Q: Which surface does this nanobody cover? Its target is the type I restriction enzyme R protein N-terminal domain-containing protein from Candidatus Ornithobacterium hominis.

Target sequence: MEDDAKNFLSLEKKGNKIYCAARKIWLVRTPEEEVRQHFILWLSQELGYPISLMQAEKKVNQRVAHRFDLFIQAKQKIILCEFKAPKIIIDQSVLNQIIRYQPQVNADYFLLSNGVETLIFFVDKKLRKIKALENLPNYHQL

Starting nanobody: DVQLQASGGGSVQAGGSLRLSCVASQNISSDASVGWYRQVPGSQRERVALILGGIIAYAGSVEGRFTISRDNAKNSIYLQMNNLKPEDSAVYYCRAWNSGDYWGQGTQVTVSS

The two are predicted to dock like this:
Amino acid sequence: MEDDAKNFLSLEKKGNKIYCAARKIWLVRTPEEEVRQHFILWLSQELGYPISLMQAEKKVNQRVAHRFDLFIQAKQKIILCEFKAPKIIIDQSVLNQIIRYQPQVNADYFLLSNGVETLIFFVDKKLRKIKALENLPNYHQL
Amino acid sequence: DVQLQASGGGSVQAGGSLRLSCVASQNISSDASVGWYRQVPGSQRERVALILGGIIAYAGSVEGRFTISRDNAKNSIYLQMNNLKPEDSAVYYCRAWNSGDYWGQGTQVTVSS
Repeated sequence: MEDDAKNFLSLEKKGNKIYCAARKIWLVRTPEEEVRQHFILWLSQELGYPISLMQAEKKVNQRVAHRFDLFIQAKQKIILCEFKAPKIIIDQSVLNQIIRYQPQVNADYFLLSNGVETLIFFVDKKLRKIKALENLPNYHQL
Repeated sequence: DVQLQASGGGSVQAGGSLRLSCVASQNISSDASVGWYRQVPGSQRERVALILGGIIAYAGSVEGRFTISRDNAKNSIYLQMNNLKPEDSAVYYCRAWNSGDYWGQGTQVTVSS
């Protein structure tokens, strides 16, 4: 649907509920959930990531209680996303939560957002360094 | 509270350089995030550069031309701007944040062709 790029998908809302396309369920509508659902749609429609490749609230593994807000595995790349409510400032502590679990998940990209500010990182696995990016690659550029 | 004082703006011809400075009224923790933003009238403020922990990020339009740095001993944040272009003209704001979120008053940069 190339002709309605400027008419982005509205979030599907019904009363105090919001629809999650990745989980195909209705959830309680919170500011953080609105940010998450916005990015699921943006990743799909603007960047071309198939929603079927996205897993919301994915556990790190069976031994660890932590869950990633959104996990995407596409073309042998892994993208981890963490979302916060708009009033929550994205600082180093938010980034550290993702980095702590990198040995278990071996992600290629991190995306952190509160809907007001978005930070994107590339993990250079050969140099063992994290580099900031302005934009996440679209699905076809992976 | 912490107050940030931005300076170093001015008028310069395209291709020129400017160095912006931002001095905090109190010690900025070494683990605080710092950044420079800019705003053209009628537009939203946009991120130009930041330091978050050990990671430095730049807007694509300034990468390779601008350098953000900090001097914790002087409670100062800097933006070295090289090879300036007319589209870099804006009011530049410094920011520092961790437990609080603090902004400077802005300094005007004007680049003529």

A: It covers the target's loop from Ile89 to Asp91, helical Gln92 and Leu95, and strands bearing Leu119, Phe121 and Ile130, along with the acidic loop residues Glu117 and Glu134. The nanobody meets this surface with CDR2, CDR3 and its framework. Numbering is sequential along each chain and follows no antibody scheme. All structures and outcomes here are computed, not measured.

Q: What does p.Ile55Leu do in CDR2?

A: Binder Ile55 rests against target Leu95, Phe121 and Ile130. The variant is predicted to bind worse than the parent sequence, meaning the best design so far. No reliable pose emerges, but since leucine is similarly hydrophobic, side-chain shape probably matters.

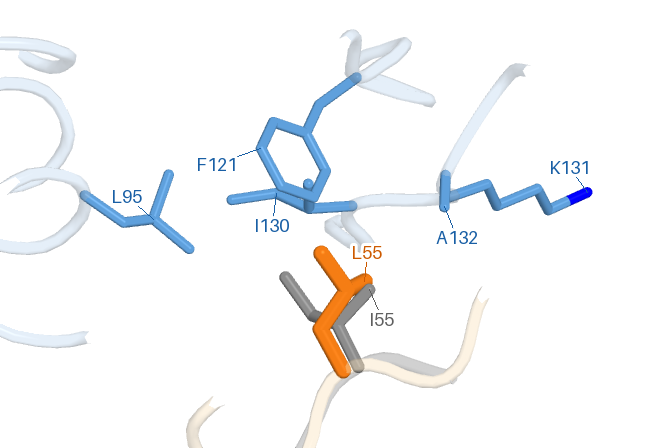
The p.Ile55Leu variant is overlaid on the parent's pose, with the old side chain gray, the new one orange, and target residues including Leu95, Phe121 and Ile130 blue. Each close-up shows one of several predicted models, with close polar atoms joined by dashes; some don't hold up in repeat predictions, and the text doesn't count them.

Q: And p.Ala57Tyr, also in CDR2?

A: Binder Ala57 only grazes target Ala132. With tyrosine, the nanobody is predicted to bind worse. Its placement is uncertain, and there may be too little room for a ring.

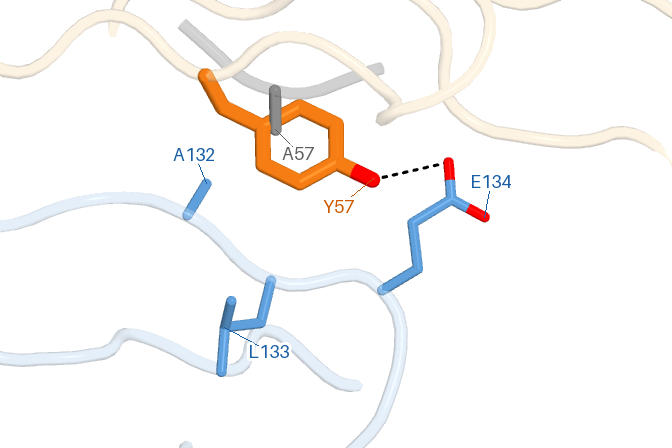
The p.Ala57Tyr replacement appears with target Ala132, Leu133 and Glu134.

Q: How does p.Leu52Val fare?

A: Leu52, in CDR2, lies against target Asp91, Gln92 and Leu95. This variant is predicted to bind worse. It has no dependable pose, though the shorter valine plausibly fails to reach those partners.

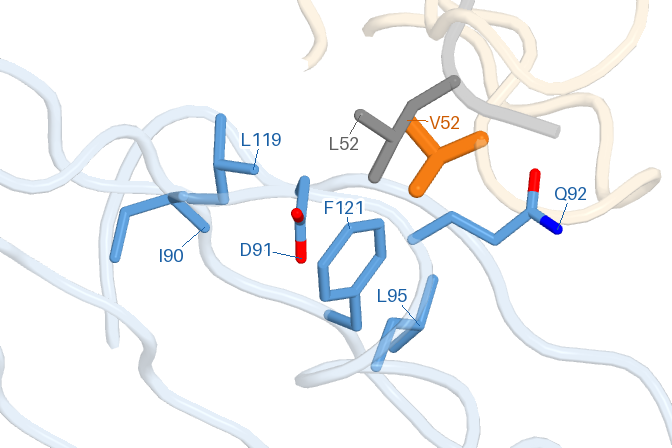
Target residues including Asp91, Gln92 and Leu95 are drawn around p.Leu52Val.

Q: What about p.Ile55Val?

A: This trims the binder isoleucine touching target Leu95, Phe121 and Ile130. Predicted binding is about the same, and the parent sequence stays. Valine keeps all three contacts, perhaps because it branches next to the backbone as isoleucine does, whereas leucine branches farther out.

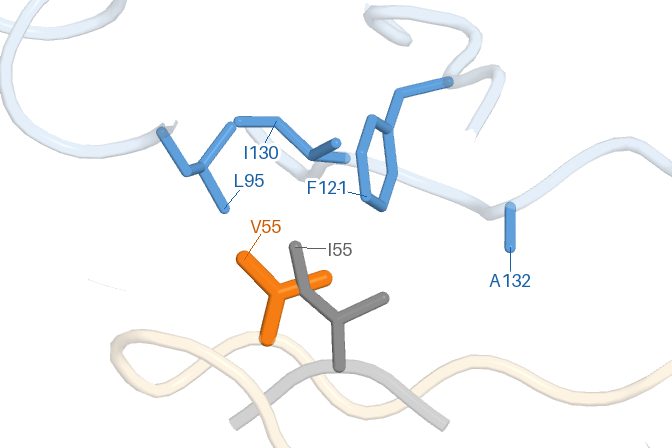
The p.Ile55Val replacement is shown with target Leu95, Phe121, Ile130 and Ala132.

Q: What happens with p.Asp101Ser in CDR3?

A: Binder Asp101 leans on target Ile89. The serine variant is predicted to bind worse and cannot be placed with confidence. Lost packing or lost charge could be responsible.

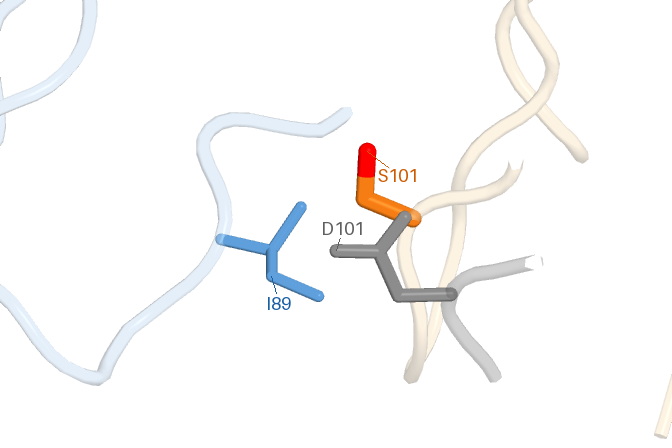
Target Ile89 is drawn beside p.Asp101Ser.

Q: And p.Ile56Pro in CDR2?

A: Binder Ile56 makes no consistent contact with the target. The variant is predicted to bind better and becomes the parent sequence. Proline merely brushes target Ala132, while binder Leu52 gains contact with target Ile90. The benefit may be indirect, with proline's restricted backbone holding CDR2 in a suitable shape.

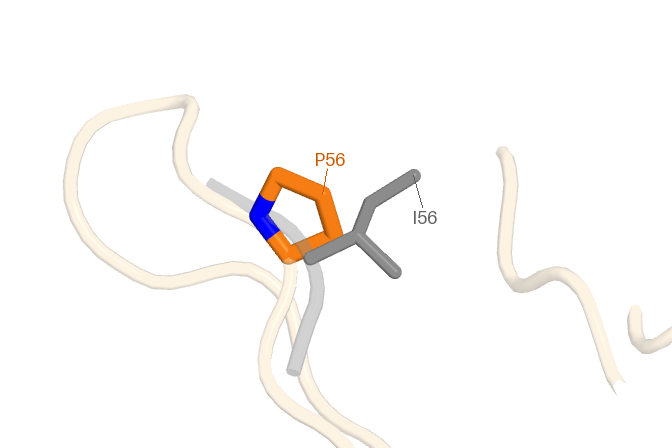
The p.Ile56Pro replacement is shown with no target residue near enough to draw.

Q: What does p.Gly53Ala do?

A: In this parent sequence, CDR2 Gly53 lightly touches target Gln92 and Leu95. Predicted binding is essentially unchanged, so glycine stays. Alanine settles against target Leu95, and the backbone of binder Asp31 gains a hydrogen bond to target Gln92, but binder Leu52 loses target Ile90. These changes may cancel.

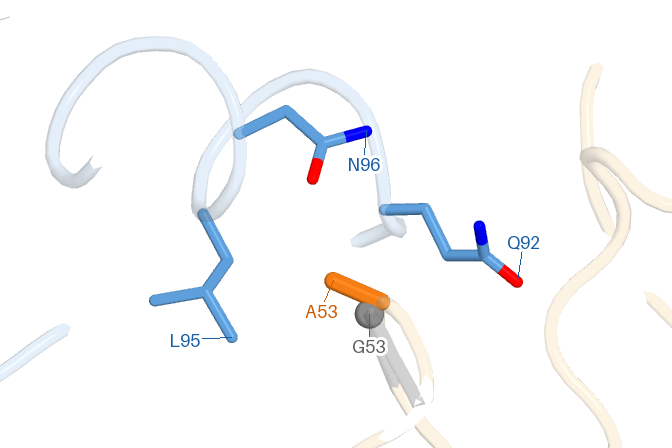
Target Gln92, Leu95 and Asn96 accompany p.Gly53Ala.

Q: How about p.Leu52Asn?

A: Binder Leu52 now contacts target Ile90, Asp91, Gln92 and Leu95. With asparagine, the nanobody is predicted to bind far worse, and no trustworthy pose results. The side chains are similar in size, so the likely problem is burying a polar amide against a partly hydrophobic surface.

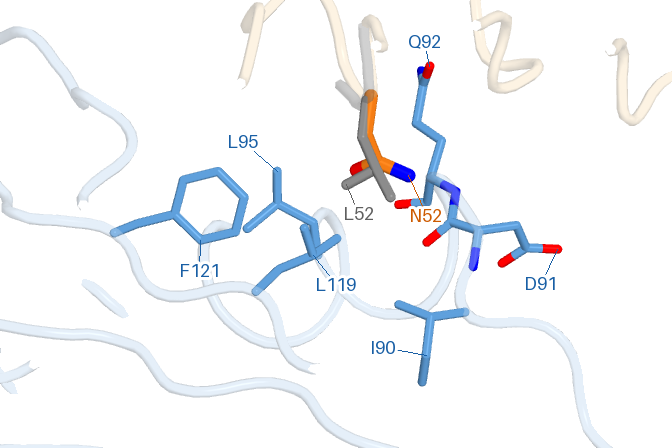
The p.Leu52Asn variant is overlaid on the parent's pose near target Ile90, Asp91, Gln92 and Leu95.

Q: What comes of p.Ile55Met?

A: Binder Ile55 here sits against target Phe121 and Ile130. The variant is predicted to bind far worse. Its contacts are uncertain, but the result suggests that a long, flexible chain substitutes poorly for a compact, branched one at this spot.

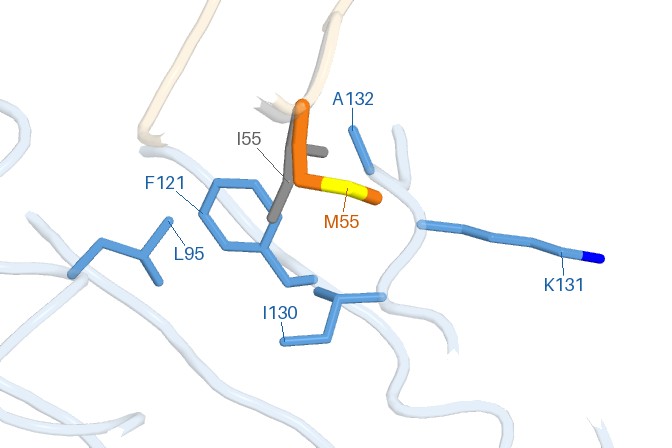
The p.Ile55Met variant is overlaid on the parent's pose near target Leu95, Phe121 and Ile130.

Q: And p.Gly54Thr?

A: Gly54 in CDR2 has no lasting target contact. This variant is predicted to bind far worse. Threonine finds no partner either, and binder Leu52 loses its contact with target Ile90. The contacts hardly explain so large an effect, but the loop may need backbone angles that glycine adopts most easily.

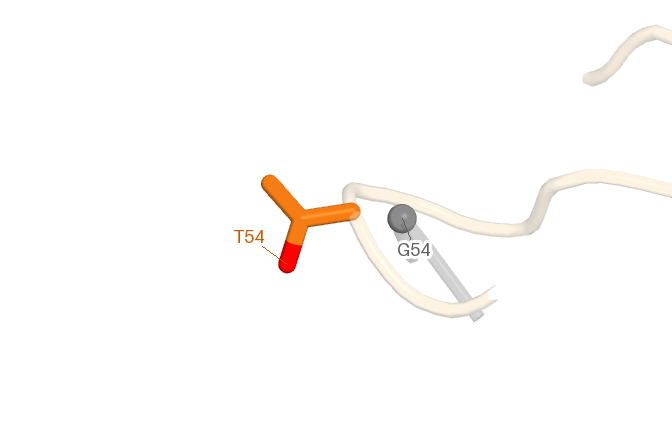
The p.Gly54Thr replacement appears with no target residue within drawing range.

Q: What about p.Ser33Val in CDR1?

A: Binder Ser33 skims target Asp91 and Gln92. With valine, the design is predicted to bind far worse. Valine presses against target Asp91, but binder Trp97 loses that same partner and binder Leu52 loses target Ile90. The added bulk seems to displace more useful contacts.

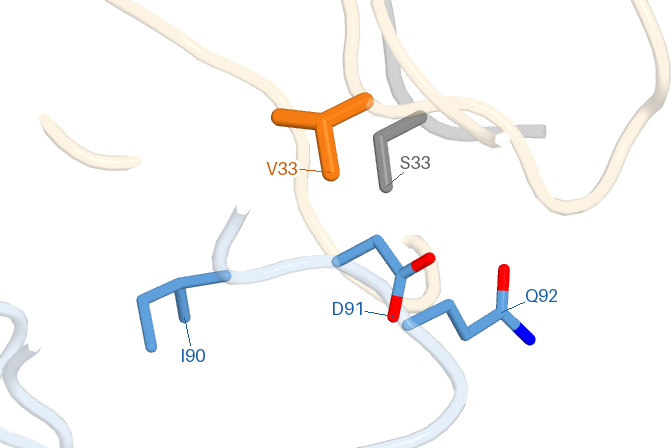
Target Ile90, Asp91 and Gln92 are shown with p.Ser33Val.

Q: How does p.Leu52Met fare?

A: Binder Leu52 touches target Ile90, Asp91, Gln92 and Leu95. The variant is predicted to bind far better, so Met52 joins Pro56 in the parent sequence. Methionine keeps those partners and also reaches target Leu119. Its longer, flexible, nonpolar chain probably lets it bridge the target's helix and strand.

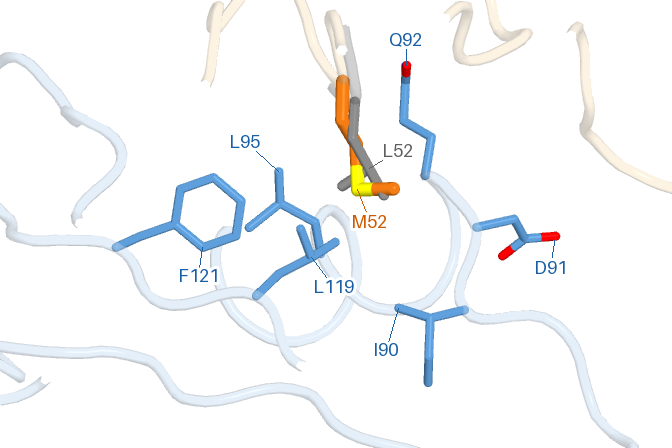
The p.Leu52Met replacement is drawn with target residues including Ile90, Leu95 and Leu119.

Q: What does p.Gly53Ala do on this parent sequence?

A: The backbone of binder Gly53 now hydrogen-bonds to target Gln92. The variant is again predicted to bind about equally well and is not carried forward. Alanine preserves the bond and adds packing against the same glutamine, so a methyl group seems to fit without contributing much.

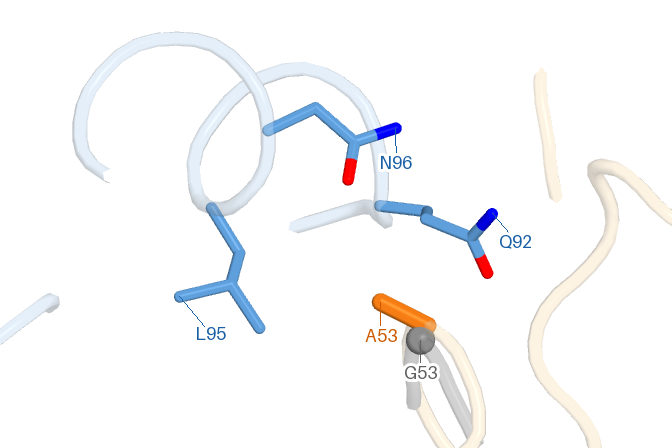
The p.Gly53Ala replacement appears beside target Gln92, Leu95 and Asn96.

Q: And p.Asp101Glu?

A: Binder Asp101 still rests on target Ile89. Predicted binding holds level, and aspartate stays. Glutamate retains both the contact and the charge, either of which could explain why it is tolerated where serine is not.

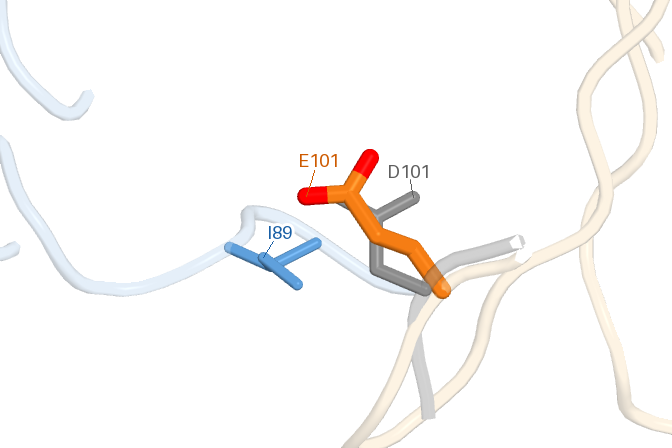
Target Ile89 is shown next to p.Asp101Glu.

Q: What happens with p.Ile55Asp?

A: Binder Ile55 currently meets target Phe121, Ile130 and Lys131. The variant is predicted to bind far worse. The nanobody shifts, and aspartate forms a salt bridge with target Lys129. Binder Glu63 pairs with target Lys131 and binder Ala57 packs against target Ala132, while binder Tyr37 loses its packing against target Glu117. The new charge pairs apparently cannot repay the loss of hydrophobic contact.

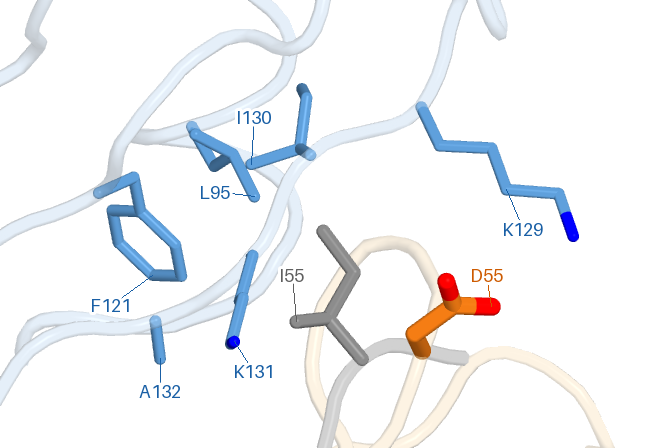
The p.Ile55Asp replacement is shown with target residues including Phe121, Lys129, Ile130 and Lys131.

Q: How about p.Ala57Pro?

A: Binder Ala57 has only marginal contact with target Ala132. With proline there, the nanobody is predicted to bind far worse, and its pose is unresolved. Proline removes a backbone hydrogen-bond donor and may distort this stretch, even though it suits the neighbouring position.

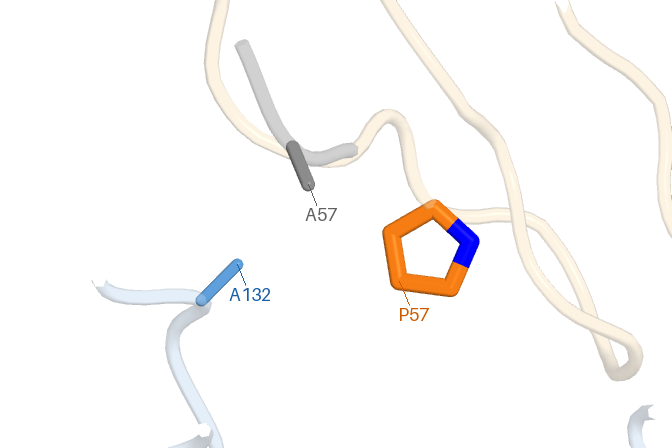
The p.Ala57Pro variant is overlaid on the parent's pose beside target Ala132.

Q: What does p.Met52His do?

A: Binder Met52 spans target Ile90, Asp91, Gln92, Leu95 and Leu119. The histidine variant is predicted to bind far worse. No convincing pose emerges, but a rigid, polar ring probably fits poorly where a pliable, nonpolar chain lies.

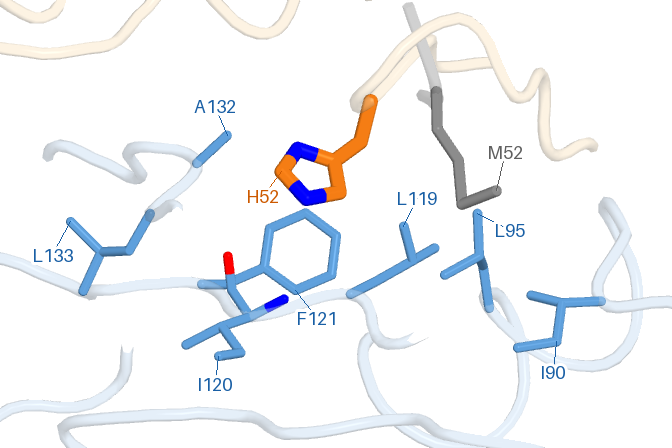
Target residues including Ile90, Leu95, Leu119 and Phe121 are drawn with p.Met52His.

Q: And p.Ala59Tyr?

A: Ala59 in CDR2 just reaches target Glu134. This variant is predicted to bind better and becomes the parent sequence. Tyrosine lies against that glutamate, although binder Arg47 loses its salt bridge to target Glu117 and its contact with target Leu119. The ring's broader packing surface may outweigh those losses.

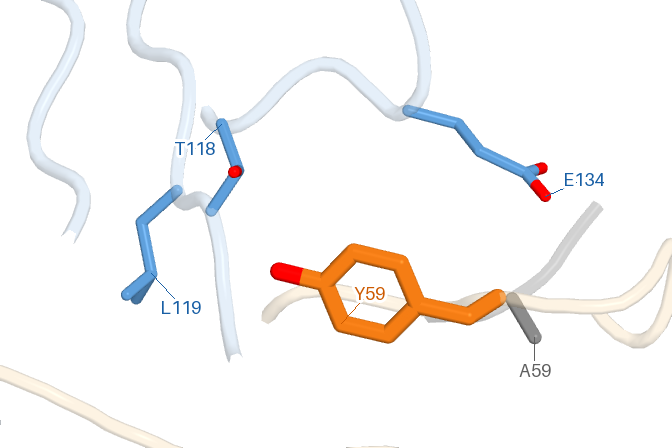
The p.Ala59Tyr replacement appears with target Thr118, Leu119 and Glu134.

Q: Which design comes out best overall?

A: It is p.Leu52Met/p.Ile56Pro/p.Ala59Tyr, which is predicted to bind far better than the starting nanobody.

Its sequence: DVQLQASGGGSVQAGGSLRLSCVASQNISSDASVGWYRQVPGSQRERVALIMGGIPAYYGSVEGRFTISRDNAKNSIYLQMNNLKPEDSAVYYCRAWNSGDYWGQGTQVTVSS

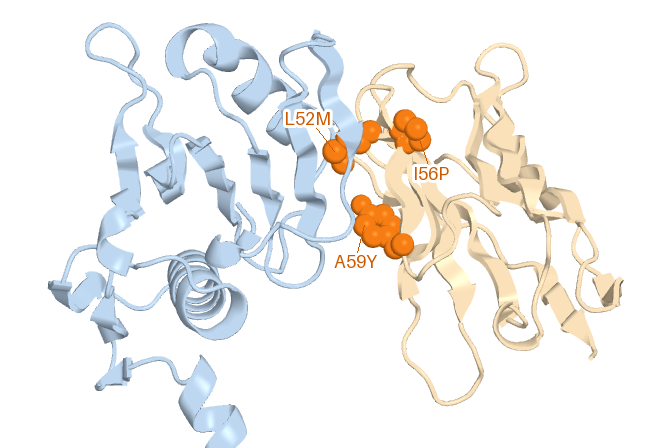
The whole final complex shows the target in pale blue and the binder in pale orange, with the side chains of p.Leu52Met/p.Ile56Pro/p.Ala59Tyr as orange spheres.

Q: What does this target want from a binder?

A: The predictions favor closely fitted nonpolar side chains in CDR2. Binder position 52 does best with methionine, reaching from target Leu95 to Leu119. Position 55 suits isoleucine or valine against target Phe121 and Ile130. Proline is favored at binder position 56, probably for loop shape, and tyrosine at 59 against target Glu134. Binder position 53 accepts glycine or alanine, and 101 accepts either acidic residue beside target Ile89.

The modelled interface also includes binder Tyr37 and Arg95 bonding to target Glu117, and binder Trp97 on the target's Ile89 to Asp91 loop. Binder Arg47 and Gly60 hydrogen-bond to target Thr118 and Glu134, respectively. No variant tests those binder positions.

The predictions argue against shorter or polar side chains at binder position 52, against leucine, methionine or aspartate at 55, and against serine at 101. They also favor leaving the binder's small Ser33, Gly54 and Ala57 as they are, however little of the target they touch.